# Substitutions in a minibinder against ZraR

The target is the transcriptional regulatory protein ZraR from Nitrososphaeria.

Target sequence: MGNNILIVDDDVGTALFFKICLEDVGHQVTIFNDPGSLLEEFEPGVYDLLITDIRMPRINGFELASRIRIMDSKIRICLATAFEEYYQSIIKSYSDLSFNCIIRKPINKDSFLEIVENRLKQPK

Starting binder sequence: MNKENLTREEVKEIMKKHGERLAKYVPDATDEEIRSFLDNYFLDYPDYLDEALEIMKEVIKELKQ

Here is the predicted structure of the unmutated complex.
Amino acid sequence: MGNNILIVDDDVGTALFFKICLEDVGHQVTIFNDPGSLLEEFEPGVYDLLITDIRMPRINGFELASRIRIMDSKIRICLATAFEEYYQSIIKSYSDLSFNCIIRKPINKDSFLEIVENRLKQPK
Amino acid sequence: MNKENLTREEVKEIMKKHGERLAKYVPDATDEEIRSFLDNYFLDYPDYLDEALEIMKEVIKELKQ
């Protein structure tokens, strides 16, 4: 029995990697390559976890996470970030948001699953 | 993945499986998009990256026929 997991990442290769890792352990995964498309279709209460990239055109992952929380205060959220990106200062600017799941890309399967499974074990 | 346990044919079968999934979501995947997937998949085995990229490009090309 798996969880319903959303992935939002405009990098389709990374999104596919995450999907394969999660499906291999029994989760159901839906990918959106554009955060606007997710916002148009999102239904509160359907999904257990959002994994969103931070740096995306038009709507970044912090903005997406903020909007999703308004619609569903219980969904878990993990942020994904590239190791070499300067988003560390942006993450600091959003420290008042309770982001307790950070995925640093690139990441191997075992490390990715460890982070995600640990987040899923936490209450909402 | 253990490099010492993988043959070229085993890498090809793995790349065929993932190429099919990638082609479903991005029928015209660029080299950069394919490489992005492989960077994560082969993070611990970077010596396989160049060969895996070429194999996956071939698999995707065959699927688009």
């Amino acid at each position: 029995m798996g969880n319903n997991i959303l992935i939002v990442d405009d990098d389709v290769g990374t999104a596919l990697f995450f999907k394969i890792c999660l499906e291999d352990v029994g989760h159901q995964v839906t990918i959106f390559n554009d955060p606007g498309s997710l916002l148009e279709e999102f239904e509160p209460g359907v999904y257990d976890l959002l994994i969103t990239d931070i740096r995306m055109p038009r709507i970044n992952g912090f903005e997406l996470a903020s909007r999703i929380r308004i619609m569903d205060s219980k969904i878990r959220i993990c942020l994904a970030t590239a190791f070499e990106e300067y988003y560390q200062s942006i993450i600091k600017s959003y420290s008042d948001l309770s982001f307790n799941c950070i995925i640093r890309k690139p990441i191997n399967k075992d490390s990715f699953l460890e982070i995600v499974e640990n987040r899923l074990k936490q209450p909402k | 993945m253990n490099k010492e346990n993988l043959t070229r044919e085993e890498v090809k079968e793995i790349m065929k499986k993932h190429g099919e999934r990638l082609a479903k979501y991005v029928p015209d995947a660029t080299d950069e998009e394919i490489r992005s997937f492989l960077d994560n998949y082969f993070l611990d085995y970077p010596d396989y990256l160049d060969e895996a990229l070429e194999i996956m490009k071939e698999v995707i090309k065959e699927l688009k026929q």

All structures and effects on binding described here are computed predictions, not measurements.

## N40H

Binder N40, in helix 2, rests against target F17 and P106 and hydrogen-bonds to the I107 backbone. Our calculations indicate that N40H is about neutral toward complex formation. Histidine keeps these contacts, reaches target K105 and hydrogen-bonds to T14. The additions bring no clear gain, so the starting design remains the running best.

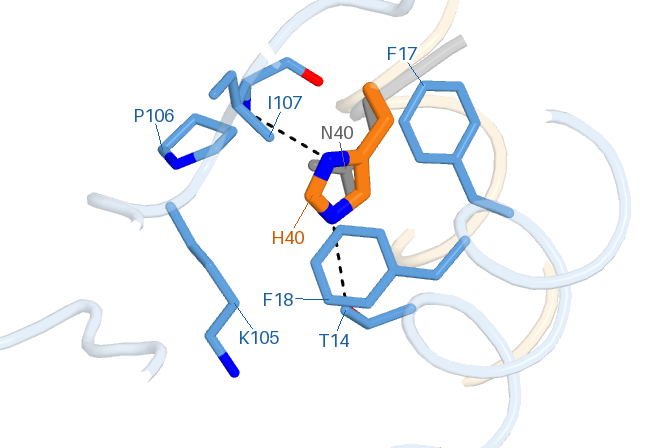
N40H with target T14, F17, F18, K105, P106 and I107, showing the old side chain in gray, the new in orange and target residues in blue. The close-ups each come from a single predicted structure, whose polar contacts are dashed; only those that persist from model to model count as bonds in the text.

## F37Y

Binder F37, in helix 2, lies against target G13, L16, F17 and I20. Relative to the running best, F37Y is predicted to bind worse. The variant cannot be placed reliably on the target, possibly because this nonpolar patch accommodates a hydroxyl poorly.

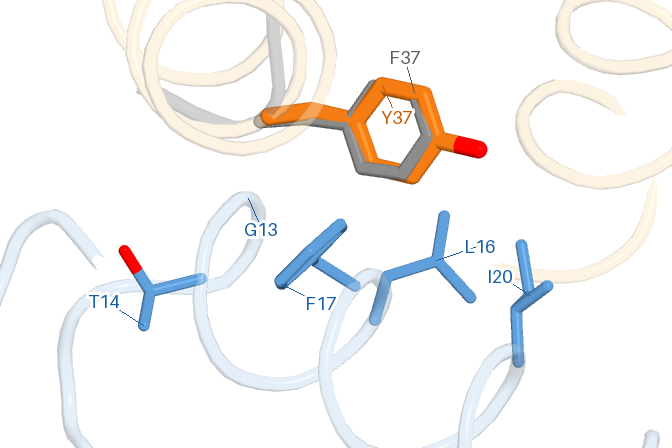
F37Y with target G13, T14, L16, F17 and I20.

## V26T and N40F

Binder loop residue V26 contacts target V12, while binder N40 meets target F17, P106 and the I107 backbone. For predicted binding, V26T with N40F is very harmful. No reliable bound arrangement emerges. Phenylalanine cannot make the side-chain hydrogen bond of asparagine, and threonine adds polarity at a nonpolar contact, so either could be responsible.

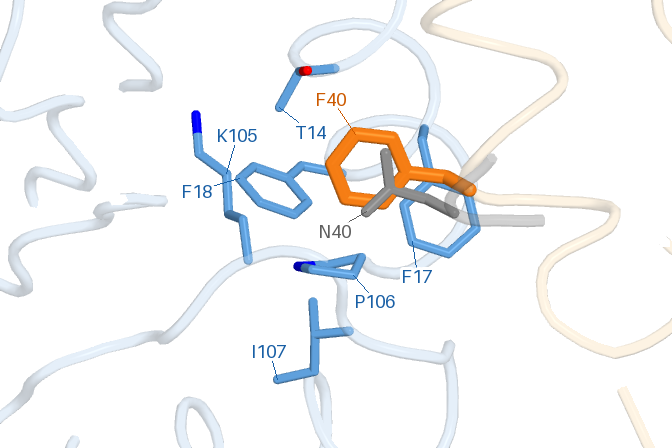
N40F with target T14, F17, F18, K105, P106 and I107.

## E33A

Binder E33, in helix 2, sits against target V12. Computed against the running best, E33A is strongly positive for binding and is carried forward. Alanine only grazes target V12 and G13, and binder N40 gains a hydrogen bond to target T14. Removing a long, charged side chain from a nonpolar surface may let the helix settle more favorably.

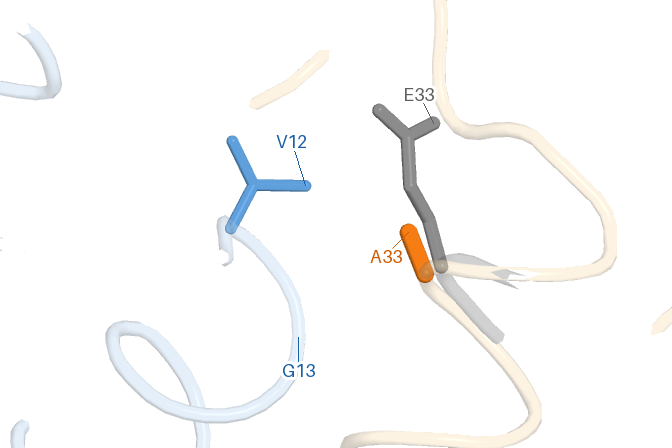
E33A with target V12 and G13.

## A33Y

Binder A33 makes only light contact with target V12 and G13. If the binder is given A33Y, it is expected to bind far worse. The complex is no longer modelled with confidence. Together with the glutamate result, this suggests that the position has little room for a large side chain.

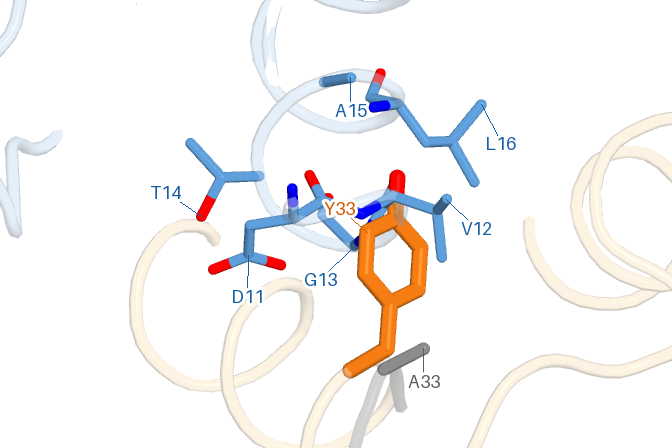
A33Y laid onto the earlier design's pose, with target D11, V12, G13, T14, A15 and L16.

## Y41S and L43V

Binder Y41, in helix 2, contacts target F17, and binder loop residue L43 covers target P106, I107 and N108. Our calculations indicate that Y41S with L43V disfavors complex formation. Both keep their partners, but binder H18 loses contact with target I20, and binder S36 loses its hydrogen bond to target T14. The smaller side chains may support the interface less well, although their effects cannot be separated.

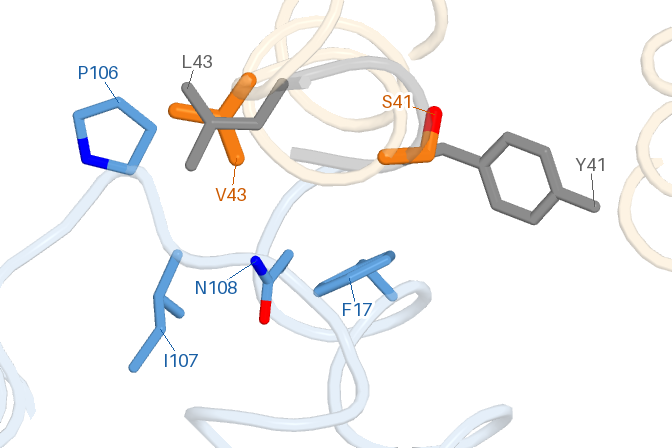
Y41S and L43V with target F17, P106, I107 and N108.

## R21E

Binder R21, in helix 1, leans on target I20 and forms a salt bridge with target E23. R21E is predicted to be roughly equivalent to the running best and is not retained. Glutamate keeps the I20 contact but loses the salt bridge, which therefore seems to contribute little.

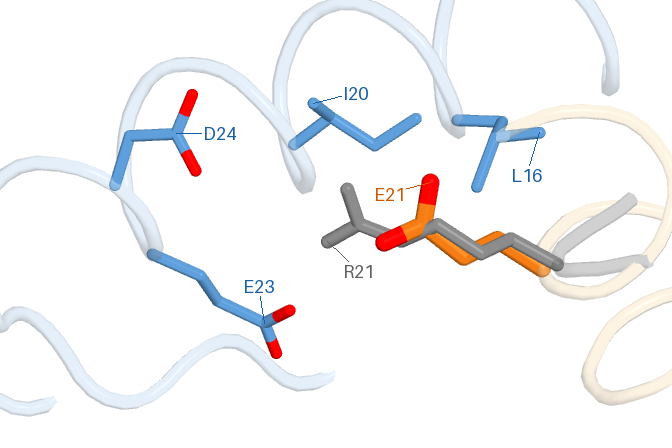
R21E with target L16, I20, E23 and D24.

## L22M and N40H

Binder L22, in helix 1, contacts target L16. Binder N40 touches target F17 and P106 and hydrogen-bonds to T14 and the I107 backbone. For predicted binding, L22M with N40H is beneficial, and both join E33A in the running best.

Methionine stays on target L16. Histidine keeps the hydrogen bonds and extends its packing to target T14, F18 and K105. Elsewhere, binder S36 loses its hydrogen bond to target T14, and binder D44 its packing against target N108. N40H alone is neutral in the starting design, so the gain may come from the flexible methionine, from histidine fitting better alongside A33, or from both.

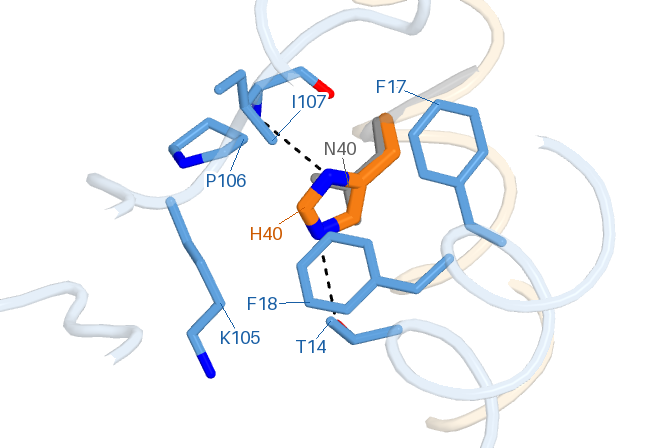
N40H with target T14, F17, F18, K105, P106 and I107.

## R21L

Binder R21 now pairs with target D24 while still touching target I20. Computed against the running best, R21L is essentially flat for binding and is not retained. Leucine keeps only the I20 contact, again suggesting that the salt bridge is dispensable.

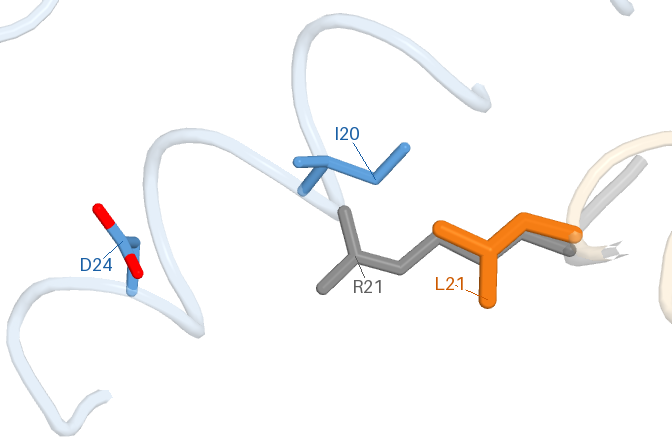
R21L with target I20 and D24.

## Y41V

Binder Y41 lies against target F17. Given Y41V, the binder is expected to bind worse. Valine still reaches F17, but binder S36 loses contact with target G13, and binder H40 with target F18. As in the serine-containing variant, a small side chain may be a poor replacement for the aromatic ring.

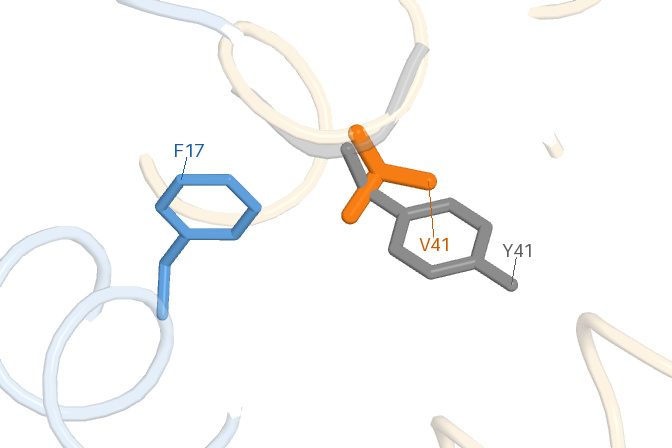
Y41V with target F17.

## R21P and F37Y

Binder R21 contacts target I20 and D24, and binder F37 covers target G13, L16, F17 and I20. Our calculations indicate that R21P with F37Y disfavors complex formation. Proline keeps only I20, while tyrosine keeps all the partners of phenylalanine. F37Y is unfavorable alone in the starting design, and proline may also distort helix 1, so both could contribute.

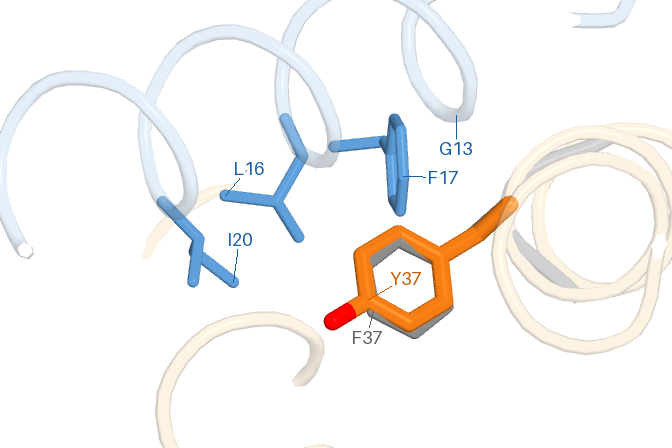
F37Y with target G13, L16, F17 and I20.

## K12E and M56F

Binder K12, in helix 1, and M56, in helix 3, have no persistent contact with the target. Relative to the running best, K12E with M56F is predicted to bind far worse. Neither new residue engages the target, and binder R21 gains a salt bridge to target E23. These contacts do not explain the result, though an effect on the binder's fold is possible.

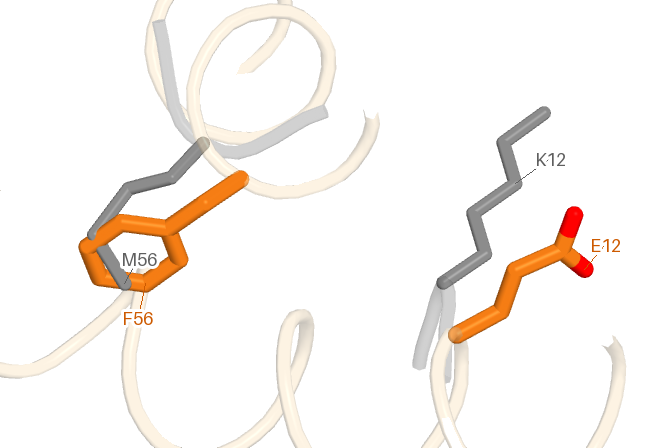
K12E and M56F, with no target residue close enough to be drawn.

## M22S and D39V

Binder M22 rests on target L16, and binder D39, in helix 2, just brushes target P106. For predicted binding, M22S with D39V is very harmful. Valine makes fuller contact with P106, but serine hardly reaches L16. Binder H40 loses target F18, while binder R21 gains a salt bridge to target E23. Reduced nonpolar coverage of L16 is a plausible cause, but neither substitution is tested alone.

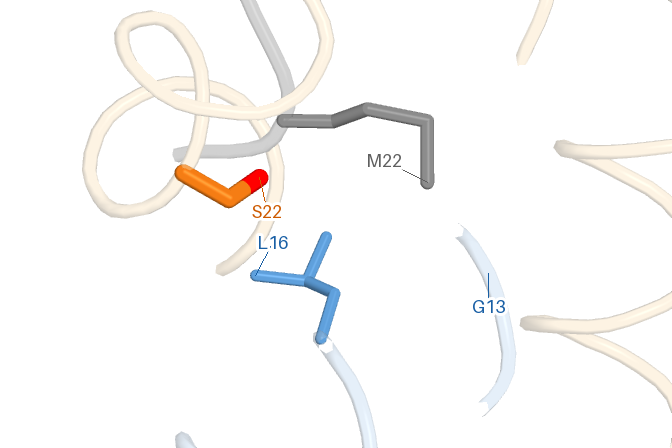
M22S with target G13 and L16.

## E10D

Binder E10, in helix 1, makes no lasting target contact. Computed against the running best, E10D leaves binding about unchanged and is not retained. Aspartate also stays off the interface, and binder R21 gains a salt bridge to target E23. The outcome is consistent with a conservative change outside the binding surface.

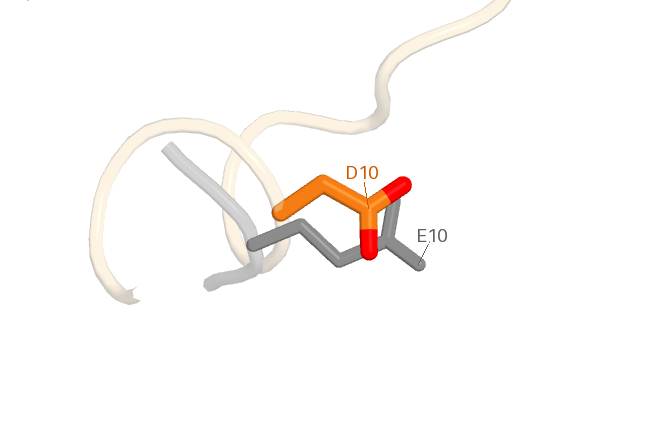
E10D, with no target residue near enough to be shown.

## F37L

Binder F37 spans target G13, L16, F17 and I20. If the binder is given F37L, it is expected to bind far worse. Leucine keeps G13, L16 and F17 but misses I20, and binder H40 loses target F18. With tyrosine also unfavorable, the patch appears to prefer a large ring without a polar group.

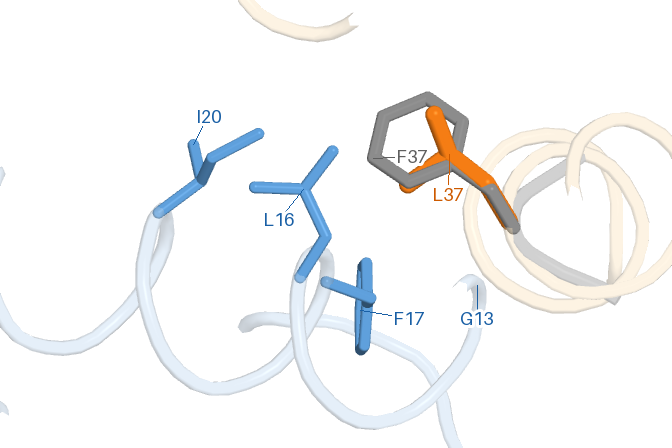
F37L with target G13, L16, F17 and I20.

## Y25M and D44T

Binder Y25, in helix 1, contacts target L16 and I31 and hydrogen-bonds to target N33. Binder loop residue D44 hydrogen-bonds to target N108. Our calculations indicate that Y25M with D44T strongly disfavors complex formation. Methionine touches target L16 and K19 but leaves I31 and N33, and threonine only skims N108. The lost hydrogen bonds may explain the decline, but the share of each substitution is unknown.

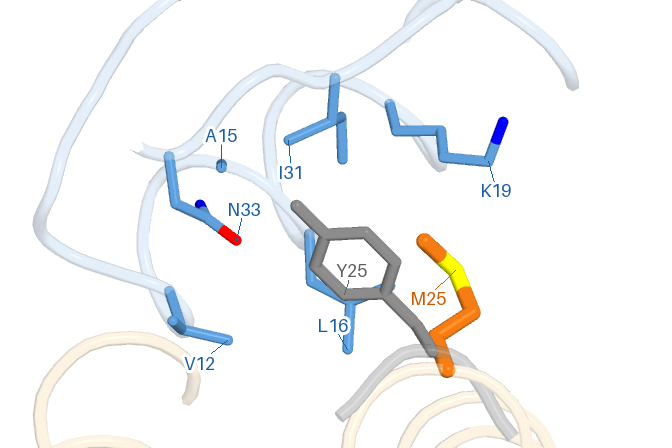
Y25M with target V12, A15, L16, K19, I31 and N33.

## Final design: L22M, E33A and N40H

The overall best design carries L22M, E33A and N40H. It is predicted to bind far better than the starting design, and its interface is modelled with confidence.

Final binder sequence: MNKENLTREEVKEIMKKHGERMAKYVPDATDEAIRSFLDHYFLDYPDYLDEALEIMKEVIKELKQ

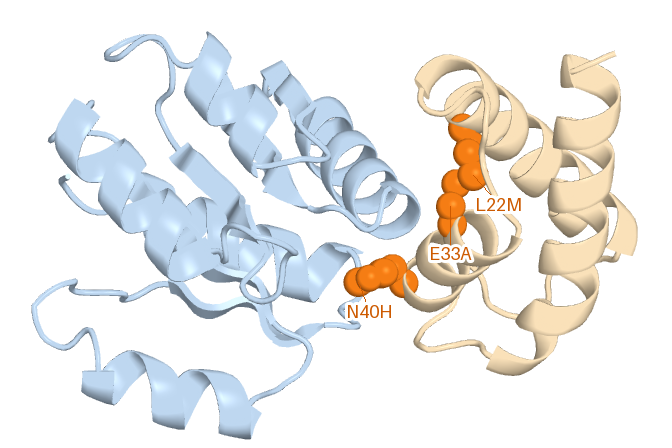
The whole final complex, with the target in pale blue, the binder in pale orange and side chains that differ from the start as orange spheres.

The predictions favor a binder that covers the nonpolar helical face formed by target V12, G13, L16, F17 and I20. On the binder, they favor phenylalanine over tyrosine or leucine at 37, a large aromatic residue at 41 and, probably, a sizeable nonpolar residue at 22. Position 33 does best when small, and E33A is the only substitution that improves predicted binding on its own.

Around this core, the favored design hydrogen-bonds through binder H40 to target T14 and the I107 backbone, and through binder Y25, S36 and D44 to target N33, D11 and N108, respectively. Binder H18, V26 and L43 add packing against target I20, V12 and the P106–N108 loop, respectively. The individual value of these contacts is less certain. Binder position 21 tolerates arginine, glutamate or leucine, all of which touch target I20.

The predictions argue against bulk at binder position 33, an added hydroxyl at 37 and smaller side chains at 37 or 41. Paired substitutions also suggest caution about shortening residue 22, removing hydrogen-bonding groups at the rim, or making nonconservative changes away from the interface.